# Side-chain chemistry at a nanobody interface with a DUF427 protein

How does a binder grip a surface where acidic side chains sit among nonpolar ones, across a mix of strands and loops? Covering nonpolar groups is generally favorable, but any polar group that loses its water needs a new partner. That is the problem this nanobody faces on its target, a DUF427 domain-containing protein from Gammaproteobacteria. All structures and binding effects described here are computed predictions, not laboratory measurements.

Target sequence: MSDRPIKQPGPDHPIDIHPTPGRVVVIADGAIVADSRATLTVSEAGLPDVYYIPRADTDLSLLTPTPLKTYCPYKGEASYFSLPGEQGENAVWSYPKPFPAVAQIKEYLAFYPERVEDIRILPEA

Starting nanobody: QLQLVESGGGLVQAGGSMRLSCAASRNVQTFEVGWHRQAPGKQRELVAKINYGRTDYADSVKGRFTISRDNTKNTVYLQMNSLKVEDTAVYYCAAFAYMSESGYWGQGTQVTVSS

Predicted complex (target, then binder):
Amino acid sequence: MSDRPIKQPGPDHPIDIHPTPGRVVVIADGAIVADSRATLTVSEAGLPDVYYIPRADTDLSLLTPTPLKTYCPYKGEASYFSLPGEQGENAVWSYPKPFPAVAQIKEYLAFYPERVEDIRILPEA
Amino acid sequence: QLQLVESGGGLVQAGGSMRLSCAASRNVQTFEVGWHRQAPGKQRELVAKINYGRTDYADSVKGRFTISRDNTKNTVYLQMNSLKVEDTAVYYCAAFAYMSESGYWGQGTQVTVSS
């Protein structure tokens, strides 16, 4: 069995977490899955930004847990959910026990943009 | 799938200005969208990219080019000012989703800067 490495963010792999300005709305299969003014933006190394949405602002009845797990040496193990619709399989991930460097996103939900109909980011009123 | 269509290229005199448009088939706010260019005999290079509210530019175009987006039209723009002959290239729009293996690319639009 190979050990899973644990790495700390730093200059060679920065991770920044900050509040997302405005309102984020996620739409899948014609339904509003999430609508939040409390989203966190995670900017990680050279990767596109990811928007983490609190469960309180998400319609959890649309999420079906799946057995898929993945591992990030900086963030920990992710759990997955499917959404309704043709491309909704494993479209949502969450870190139930994130590593300390990203503790702020514990249990927040993130969405693959290609597996949802729309992710809208609306400016602050 | 996401489709990208570039427009706005053509012939322009050195010192002139030109604006390129990249029309996306859906909302791309959560994608990293960028302009790349390939001059004859050279490798394709990143010119500018936008990731929601952050922009980044190649050193060769800083202060002359501006990337922007209009989310109501699903369109990303490249405003090119003070054009130089060295800016002559095919310009490509590209979009990358988080953890995607490959990006979505347009067919390109030719920009020719004459002296």
């Amino acid at each position: 069995m190979s050990d899973r490495p644990i790495k700390q963010p730093g200059p060679d792999h920065p991770i920044d977490i900050h509040p997302t300005p405005g309102r984020v709305v996620v739409i899948a299969d014609g339904a509003i899955v999430a609508d939040s003014r409390a989203t966190l933006t995670v900017s990680e190394a050279g990767l596109p930004d990811v928007y983490y949405i609190p469960r309180a602002d998400t319609d959890l009845s649309l999420l079906t847990p799946t057995p898929l797990k993945t591992y990030c040496p900086y963030k920990g193990e992710a759990s997955y959910f499917s959404l309704p619709g043709e491309q909704g399989e494993n479209a949502v991930w969450s870190y139930p026990k994130p590593f300390p460097a990203v503790a702020q996103i514990k249990e927040y939900l993130a969405f693959y943009p290609e597996r949802v109909e729309d992710i809208r980011i609306l400016p602050e009123a | 799938q996401l489709q990208l269509v570039e427009s706005g290229g053509g012939l322009v005199q050195a010192g002139g200005s030109m604006r390129l448009s990249c029309a996306a088939s859906r909302n791309v706010q959560t994608f990293e969208v960028g302009w790349h260019r390939q001059a004859p005999g050279k490798q394709r290079e990143l010119v500018a990219k936008i990731n929601y509210g952050r922009t980044d530019y190649a050193d060769s175009v800083k202060g002359r080019f501006t990337i922007s987006r209009d989310n109501t039209k699903n369109t990303v723009y490249l405003q090119m000012n003070s054009l130089k002959v060295e800016d002559t290239a095919v310009y490509y729009c590209a979009a990358f989703a988080y953890m995607s293996e490959s990006g979505y690319w347009g067919q390109g639009t030719q920009v020719t800067v004459s002296s």

Numbering is sequential along each chain and follows no antibody scheme.

In the starting model, Arg26 and Gln29 of the binder's CDR1 hydrogen bond to the target backbone at Pro113 and Ile121, respectively. In CDR2, Asn51 lies against target Pro48 and Asp49, while Arg54 forms a salt bridge with that aspartate. CDR3 sets Tyr98 on a nonpolar patch and brings Ala97 and Tyr104 up to target Glu114. Each variant is made from, and compared with, the best design so far, called the current lead.

## 1. Arginine in place of Tyr98

With arginine in place of the binder's Tyr98, the modelled interaction gets weaker. This CDR3 tyrosine rests against target Leu47, Pro48, Val50 and Trp93. Arginine keeps Leu47 and Val50 and reaches target Tyr112, but leaves Pro48 and Trp93 and brings its positive charge near target Lys75. Binder Met99 gains contacts, while binder Tyr104 loses its hydrogen bond to target Glu114. Poorer coverage of the patch and charge repulsion probably both contribute. Tyr98 stays.

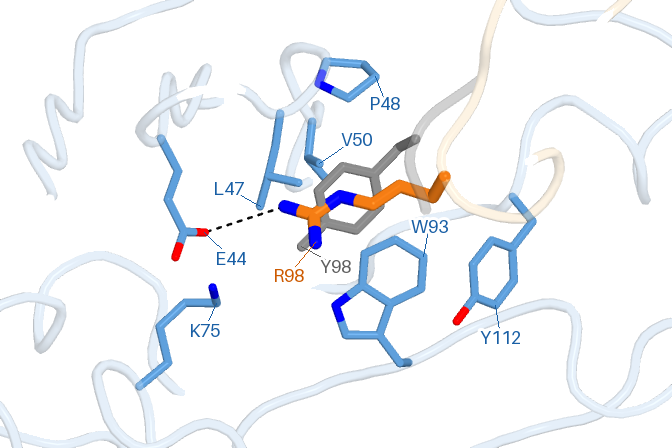
Arginine (orange, new) in place of binder Tyr98 (gray, old), with target residues in blue, including Pro48, Lys75 and Trp93. Dashes in these pictures mark polar contacts in a single prediction; a bond that most other predictions lack is treated as absent in the text.

## 2. Leucine in place of Glu32

Leucine in place of Glu32 in CDR1 is predicted to stabilize the complex. Either side chain touches target Pro48, but leucine can cover the proline ring without drawing a carboxylate out of water, which may be the advantage. Elsewhere, binder Asn27 gains hydrogen bonds to target Asp118 and the Ile119 backbone, and binder Asn51 bonds to the target's Leu47 backbone. Binder Thr30 and Phe31 lose contact with target Pro113 and Glu114, respectively. This variant becomes the current lead.

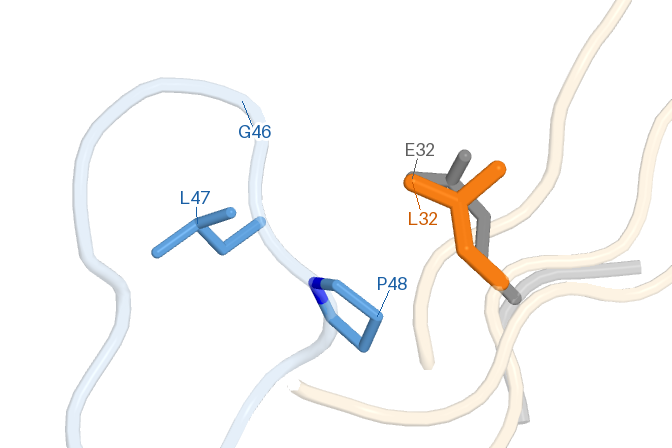
Leucine in place of binder Glu32, beside target Gly46, Leu47 and Pro48.

## 3. Valine in place of Asn51

The modelled interface deteriorates sharply with valine in place of Asn51 in CDR2. The asparagine hydrogen bonds to the target backbone at Leu47 and Asp49 and lies against Pro48 between them. Valine has no polar side-chain atoms and simply touches Asp49. Binder Asn27 and Ser100 also lose hydrogen bonds. The likely lesson is that this target loop needs a polar partner for its backbone, and the lead keeps Asn51.

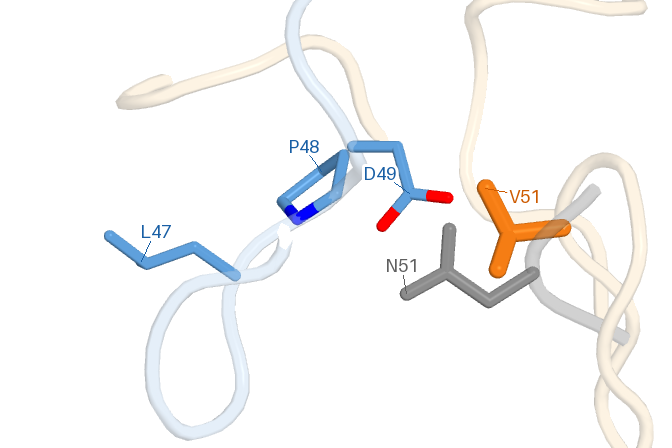
Valine in place of binder Asn51, with target Leu47, Pro48 and Asp49.

## 4. Tyrosine in place of Phe31

Tyrosine in place of Phe31 in CDR1 makes the modelled interaction stronger. The ring sits against target Pro113 before and after, and the added hydroxyl shows no hydrogen bond to the target. The difference appears at binder Arg26, which now also bonds to the backbone of target Val116 and Glu117. The benefit may therefore be indirect, through the way CDR1 settles. Tyr31 joins Leu32 in the current lead.

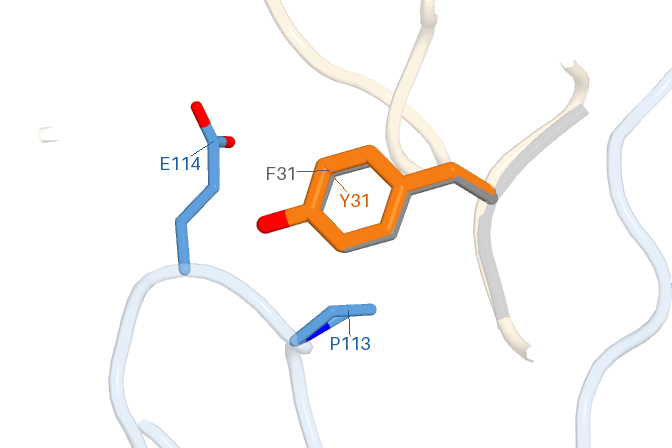
Tyrosine in place of binder Phe31, near target Pro113 and Glu114.

## 5. Glutamate in place of Tyr98

Glutamate in place of the binder's Tyr98 is predicted to destabilize the complex greatly. It still reaches target Val50 and Trp93 but gives up Leu47 and Pro48, and added contact between binder Asn51 and target Asp49 does not compensate. Since both charges fare worse than tyrosine here, the shared problem is probably the loss of a broad ring over a nonpolar patch. The lead is unchanged.

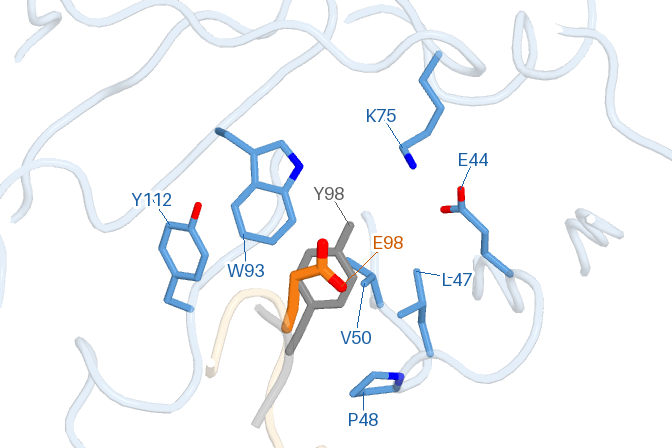
Glutamate in place of binder Tyr98, among target Leu47, Pro48, Val50 and Trp93.

## 6. Isoleucine in place of Gln29

The modelled interaction gets much weaker with isoleucine in place of Gln29 in CDR1. Glutamine both leans on target Ile121, a strand residue, and hydrogen bonds to its backbone. Isoleucine preserves only the nonpolar contact. Binder Arg26 also loses its bonds to target Pro113 and Val116, and binder Tyr31 trades Pro113 for a hydrogen bond to target Glu114. The glutamine amide may help hold the whole loop in position, and it is retained.

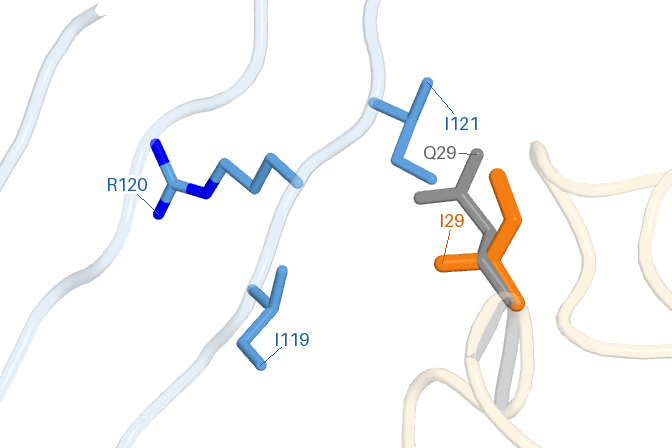
Isoleucine in place of binder Gln29, alongside target Ile119, Arg120 and Ile121.

## 7. Arginine in place of Gln29

With arginine in place of the binder's Gln29, the modelled interface deteriorates severely. The prediction cannot place this variant reliably, so there are no new contacts to compare with glutamine's hold on target Ile121. A longer, charged side chain might not fit against the strand, but that is conjecture. The current lead stands.

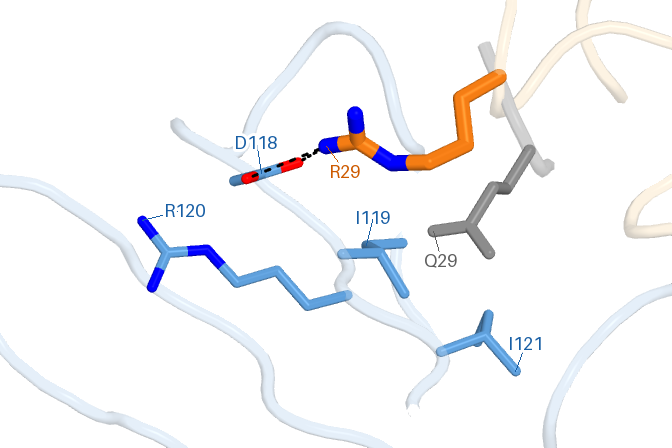
Arginine in place of binder Gln29, with target Asp118 through Ile121.

## 8. Asparagine in place of Arg26

Asparagine in place of Arg26 in CDR1 leaves the modelled interaction far weaker. Arginine donates hydrogen bonds to the backbone of target Pro113, Val116 and Glu117, whereas asparagine only grazes Glu117. A new bond from binder Asn51 to target Asp49 does not make up the difference. Being polar is apparently insufficient without arginine's reach and broad guanidinium group, so Arg26 remains.

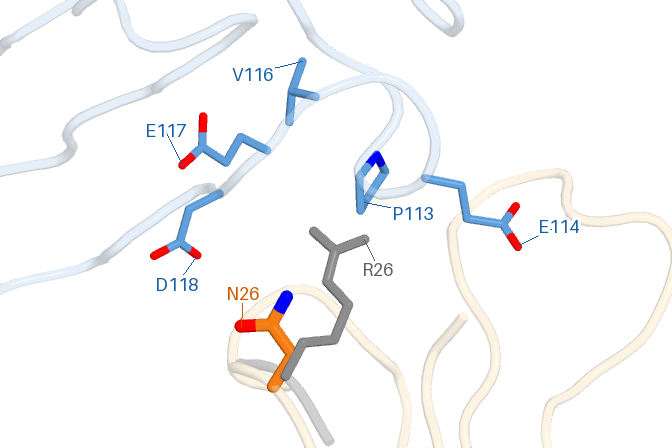
Asparagine in place of binder Arg26, facing target Pro113, Val116 and Glu117.

## 9. Arginine in place of Tyr52

Arginine in place of Tyr52 in CDR2 is predicted to destabilize the complex. In the current lead the tyrosine contacts target Ile121, while arginine lies against target Tyr51 instead. Binder Thr30 regains target Pro113. The new charge finds no salt bridge, which could be costly beside these largely nonpolar neighbors, although the contacts do not settle the cause. The substitution is dropped.

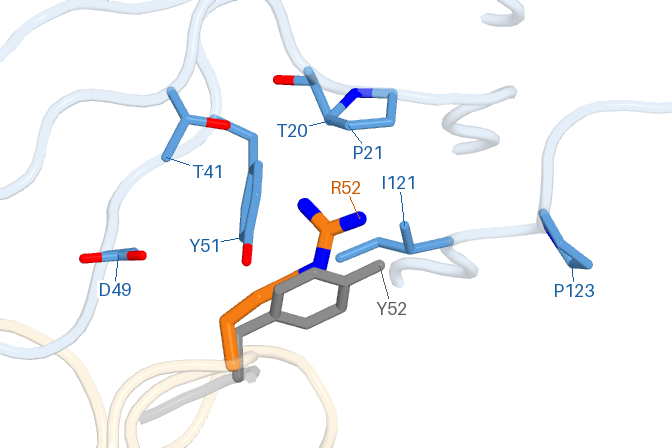
Arginine in place of binder Tyr52, with target Asp49, Tyr51 and Ile121.

## 10. Alanine in place of Asn51

The modelled interaction becomes much weaker with alanine in place of the binder's Asn51. The methyl group scarcely reaches target Asp49, and the backbone hydrogen bonds to Leu47 and Asp49 disappear along with the Pro48 contact. Nothing else changes at the interface, making this a cleaner comparison than valine. Together they suggest that the missing amide is the main cost. Asn51 stays.

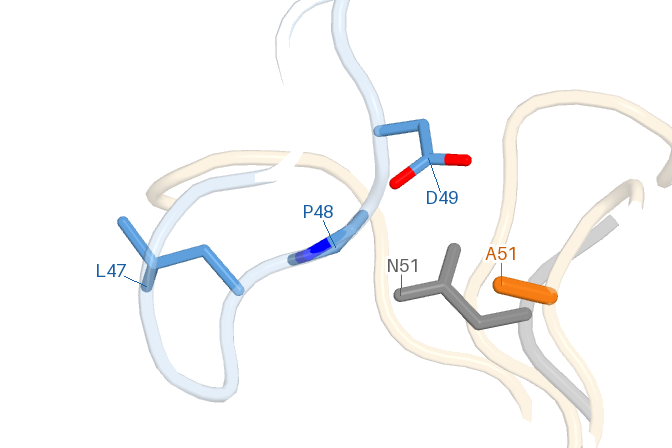
Alanine in place of binder Asn51, next to target Leu47, Pro48 and Asp49.

## 11. Phenylalanine in place of Tyr52

With phenylalanine in place of the binder's Tyr52, the modelled interface deteriorates markedly. The ring keeps target Ile121 and adds Pro21 and Tyr51. Binder Asn51 also gains a hydrogen bond to target Asp49, and binder Met99 meets target Tyr112. These contacts do not explain why removing a hydroxyl costs so much, and they show that a busier interface need not be a better one. The lead is unchanged.

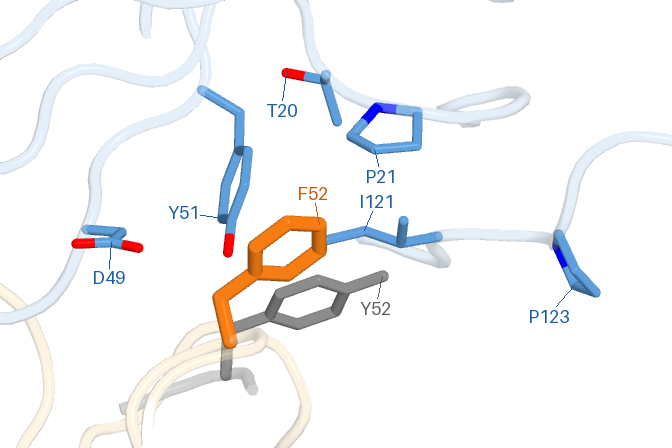
Phenylalanine in place of binder Tyr52, among target Pro21, Tyr51 and Ile121.

## 12. Valine in place of Tyr52

Valine in place of the binder's Tyr52 is predicted to destabilize the complex strongly. Contact shifts from target Ile121 to target Tyr51, while binder Thr30 and Asn51 settle against target Pro113 and Asp49, respectively. Valine branches close to the backbone and could restrict the shape of CDR2, but the contacts offer no clear cause. It is not carried forward.

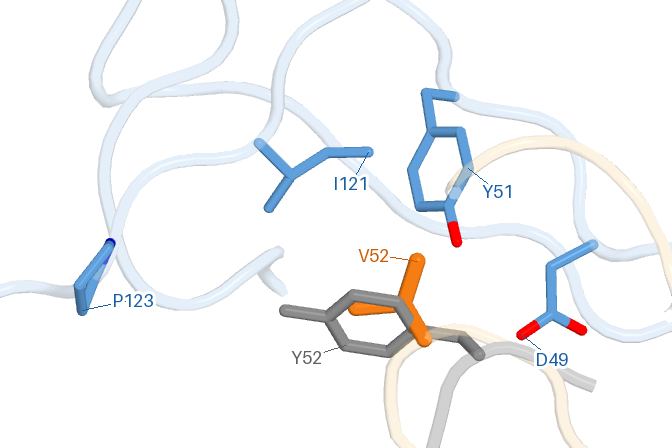
Valine in place of binder Tyr52, near target Asp49, Tyr51 and Ile121.

## 13. Tyrosine in place of Thr30

Tyrosine in place of Thr30 in CDR1 makes the modelled interaction far weaker. The compact threonine nestles against target Tyr51 and Ile119, both in strands. No dependable bound arrangement emerges for the variant, so its contacts are unknown. A large ring may simply lack room there. The current lead keeps Thr30.

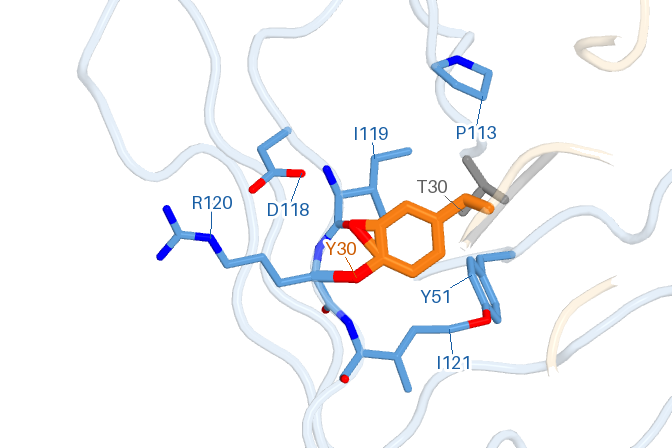
Tyrosine in place of binder Thr30, with target Tyr51, Pro113 and Ile119.

## 14. Tryptophan in place of Leu32

The modelled interface deteriorates with tryptophan in place of the binder's Leu32. Leucine touches target Pro48, and tryptophan extends this to Leu47 while hydrogen bonding to the Gly46 backbone. Binder Arg54, Tyr98 and Met99 gain contacts too, but binder Asn51 loses its bond to the target's Leu47 backbone. The bulky indole may disturb a well-fitted arrangement around this loop by more than it adds. Leu32 is retained.

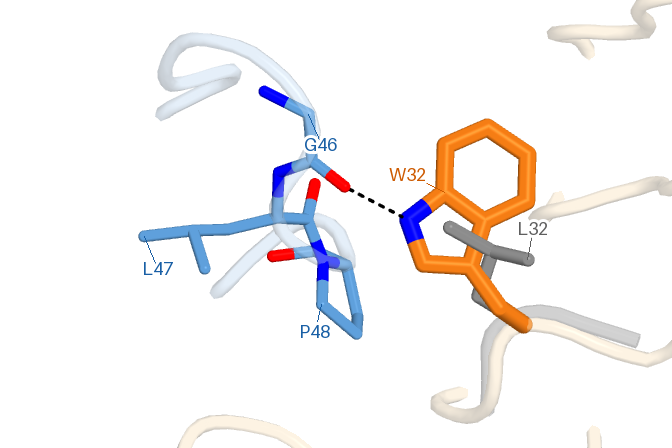
Tryptophan in place of binder Leu32, beside target Gly46, Leu47 and Pro48.

## 15. Tyrosine in place of Phe96

Tyrosine in place of Phe96 in CDR3 leaves the modelled interaction essentially unchanged. Either ring only skims target Pro48, and no other contacts shift. The position seems too peripheral for an extra hydroxyl to matter, and the lead continues with Phe96.

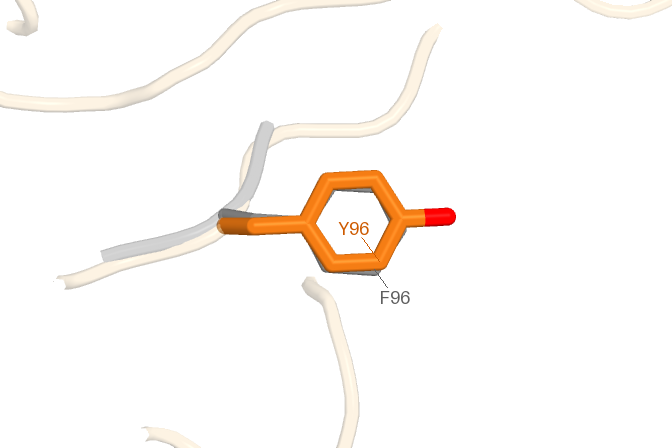
Tyrosine in place of binder Phe96, with no target residue close enough to be drawn.

## 16. Arginine in place of Leu32

Arginine in place of the binder's Leu32 is predicted to destabilize the complex severely. It keeps the contact with target Pro48 and adds a hydrogen bond to the Gly46 backbone, while binder Arg26 loses its bond to target Val116. Leucine has now outperformed both an acidic and a basic residue here, suggesting that partly burying a charge costs more than a hydrogen bond repays. Leu32 stays.

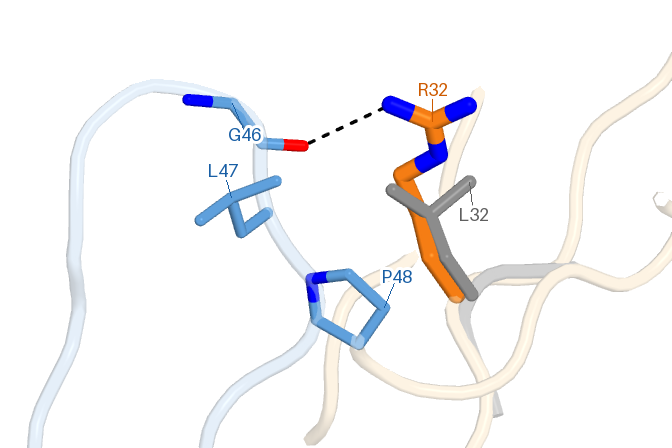
Arginine in place of binder Leu32, against target Gly46, Leu47 and Pro48.

## 17. Glycine in place of Tyr52

With glycine in place of the binder's Tyr52, the modelled interface improves. Contact with target Ile121 is lost, and glycine makes only marginal contact with target Asp49 and Tyr51. Binder Thr30 regains target Pro113, but it does so with arginine and valine too, so that alone cannot be the explanation. Glycine may relieve crowding or allow a backbone conformation that the other residues disfavor. Gly52 joins Tyr31 and Leu32 in the current lead.

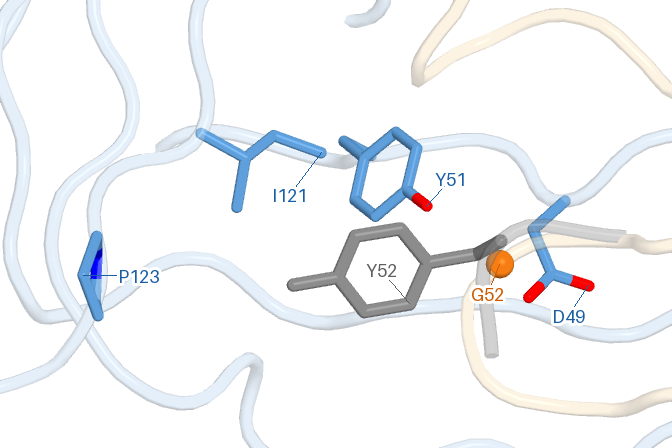
Glycine in place of binder Tyr52, with target Asp49, Tyr51 and Ile121.

## 18. Histidine in place of Asn27

The modelled interaction gets weaker with histidine in place of Asn27 in CDR1. Asparagine hydrogen bonds to target Asp118 and the backbone of Ile119. Histidine merely rests on Asp118, and binder Thr30 slips off target Pro113. Imidazole can form hydrogen bonds, but here it apparently cannot reproduce the amide's geometry. The lead keeps Asn27.

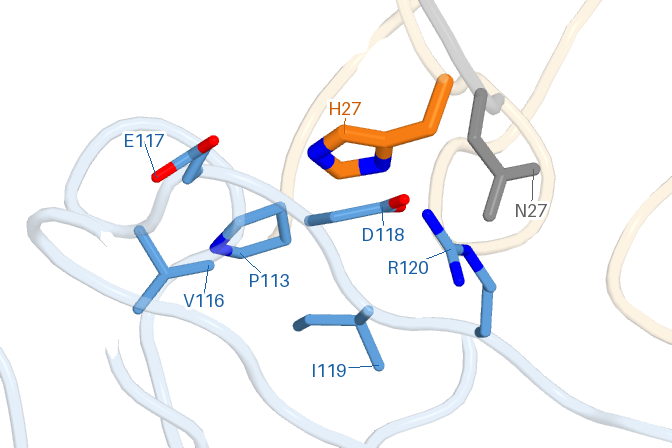
Histidine in place of binder Asn27, near target Pro113, Asp118 and Ile119.

## 19. Arginine in place of Gln29, alongside Gly52

Arginine in place of the binder's Gln29, now in the lead carrying Gly52, is predicted to destabilize the complex greatly. Glutamine still holds the backbone and side of target Ile121, whereas the variant again has no trustworthy placement. The same outcome in both backgrounds points to a problem with arginine at this position, though its structural cause remains uncertain. Gln29 stays.

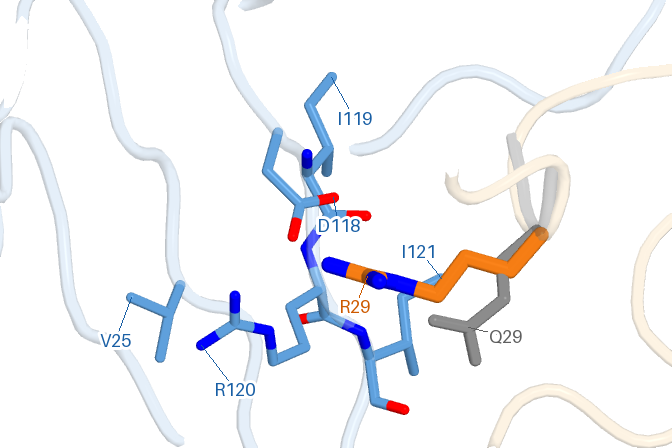
Arginine in place of binder Gln29, laid onto the earlier design's pose, with target Val25 and Asp118 through Ile121.

## What this target wants from a binder

The best design overall is variant 17, which carries tyrosine in place of Phe31, leucine in place of Glu32 and glycine in place of Tyr52. Its modelled interaction is much stronger than that of the starting nanobody, and its interface is predicted with confidence.

Final nanobody: QLQLVESGGGLVQAGGSMRLSCAASRNVQTYLVGWHRQAPGKQRELVAKINGGRTDYADSVKGRFTISRDNTKNTVYLQMNSLKVEDTAVYYCAAFAYMSESGYWGQGTQVTVSS

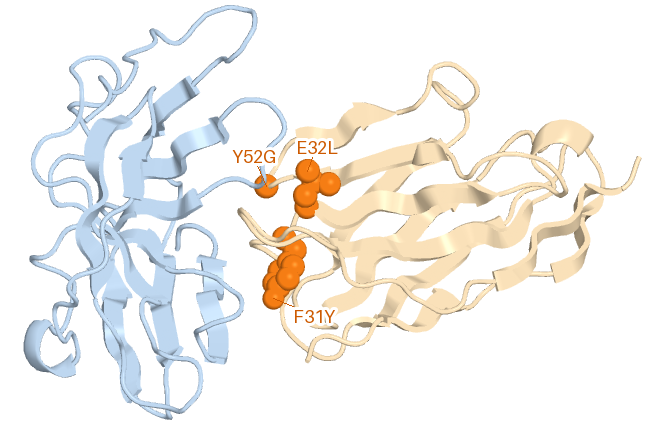
The whole final complex, with the target in pale blue, the binder in pale orange and the side chains that differ from the start as orange spheres.

The predictions favor polar side chains that fit the target's backbone. Binder Arg26 reaches target Pro113, Val116 and Glu117, the amides of binder Asn27 and Gln29 engage the target strand from Asp118 to Ile121, and binder Asn51 holds the target loop at Leu47 and Asp49. Every replacement tried at these positions weakens the modelled interaction. Binder Arg54 bonds to target Ser43 and Asp49, and binder Ala97 and Tyr104 meet target Glu114, but no variant tests their importance.

Over the nonpolar surfaces, the predictions favor uncharged side chains of suitable size. On the binder, that means aromatic Tyr98 across target Leu47, Pro48, Val50 and Trp93, medium-sized Leu32 on target Pro48, compact Thr30 against target Tyr51 and Ile119, and Tyr31 beside target Pro113. At binder position 52, glycine does better than any side chain tried.

The changes to avoid, by these predictions, are charge at binder positions 32 and 98, large rings at 30 and 32, and anything that sacrifices the backbone hydrogen bonds, even when it brings extra contacts elsewhere.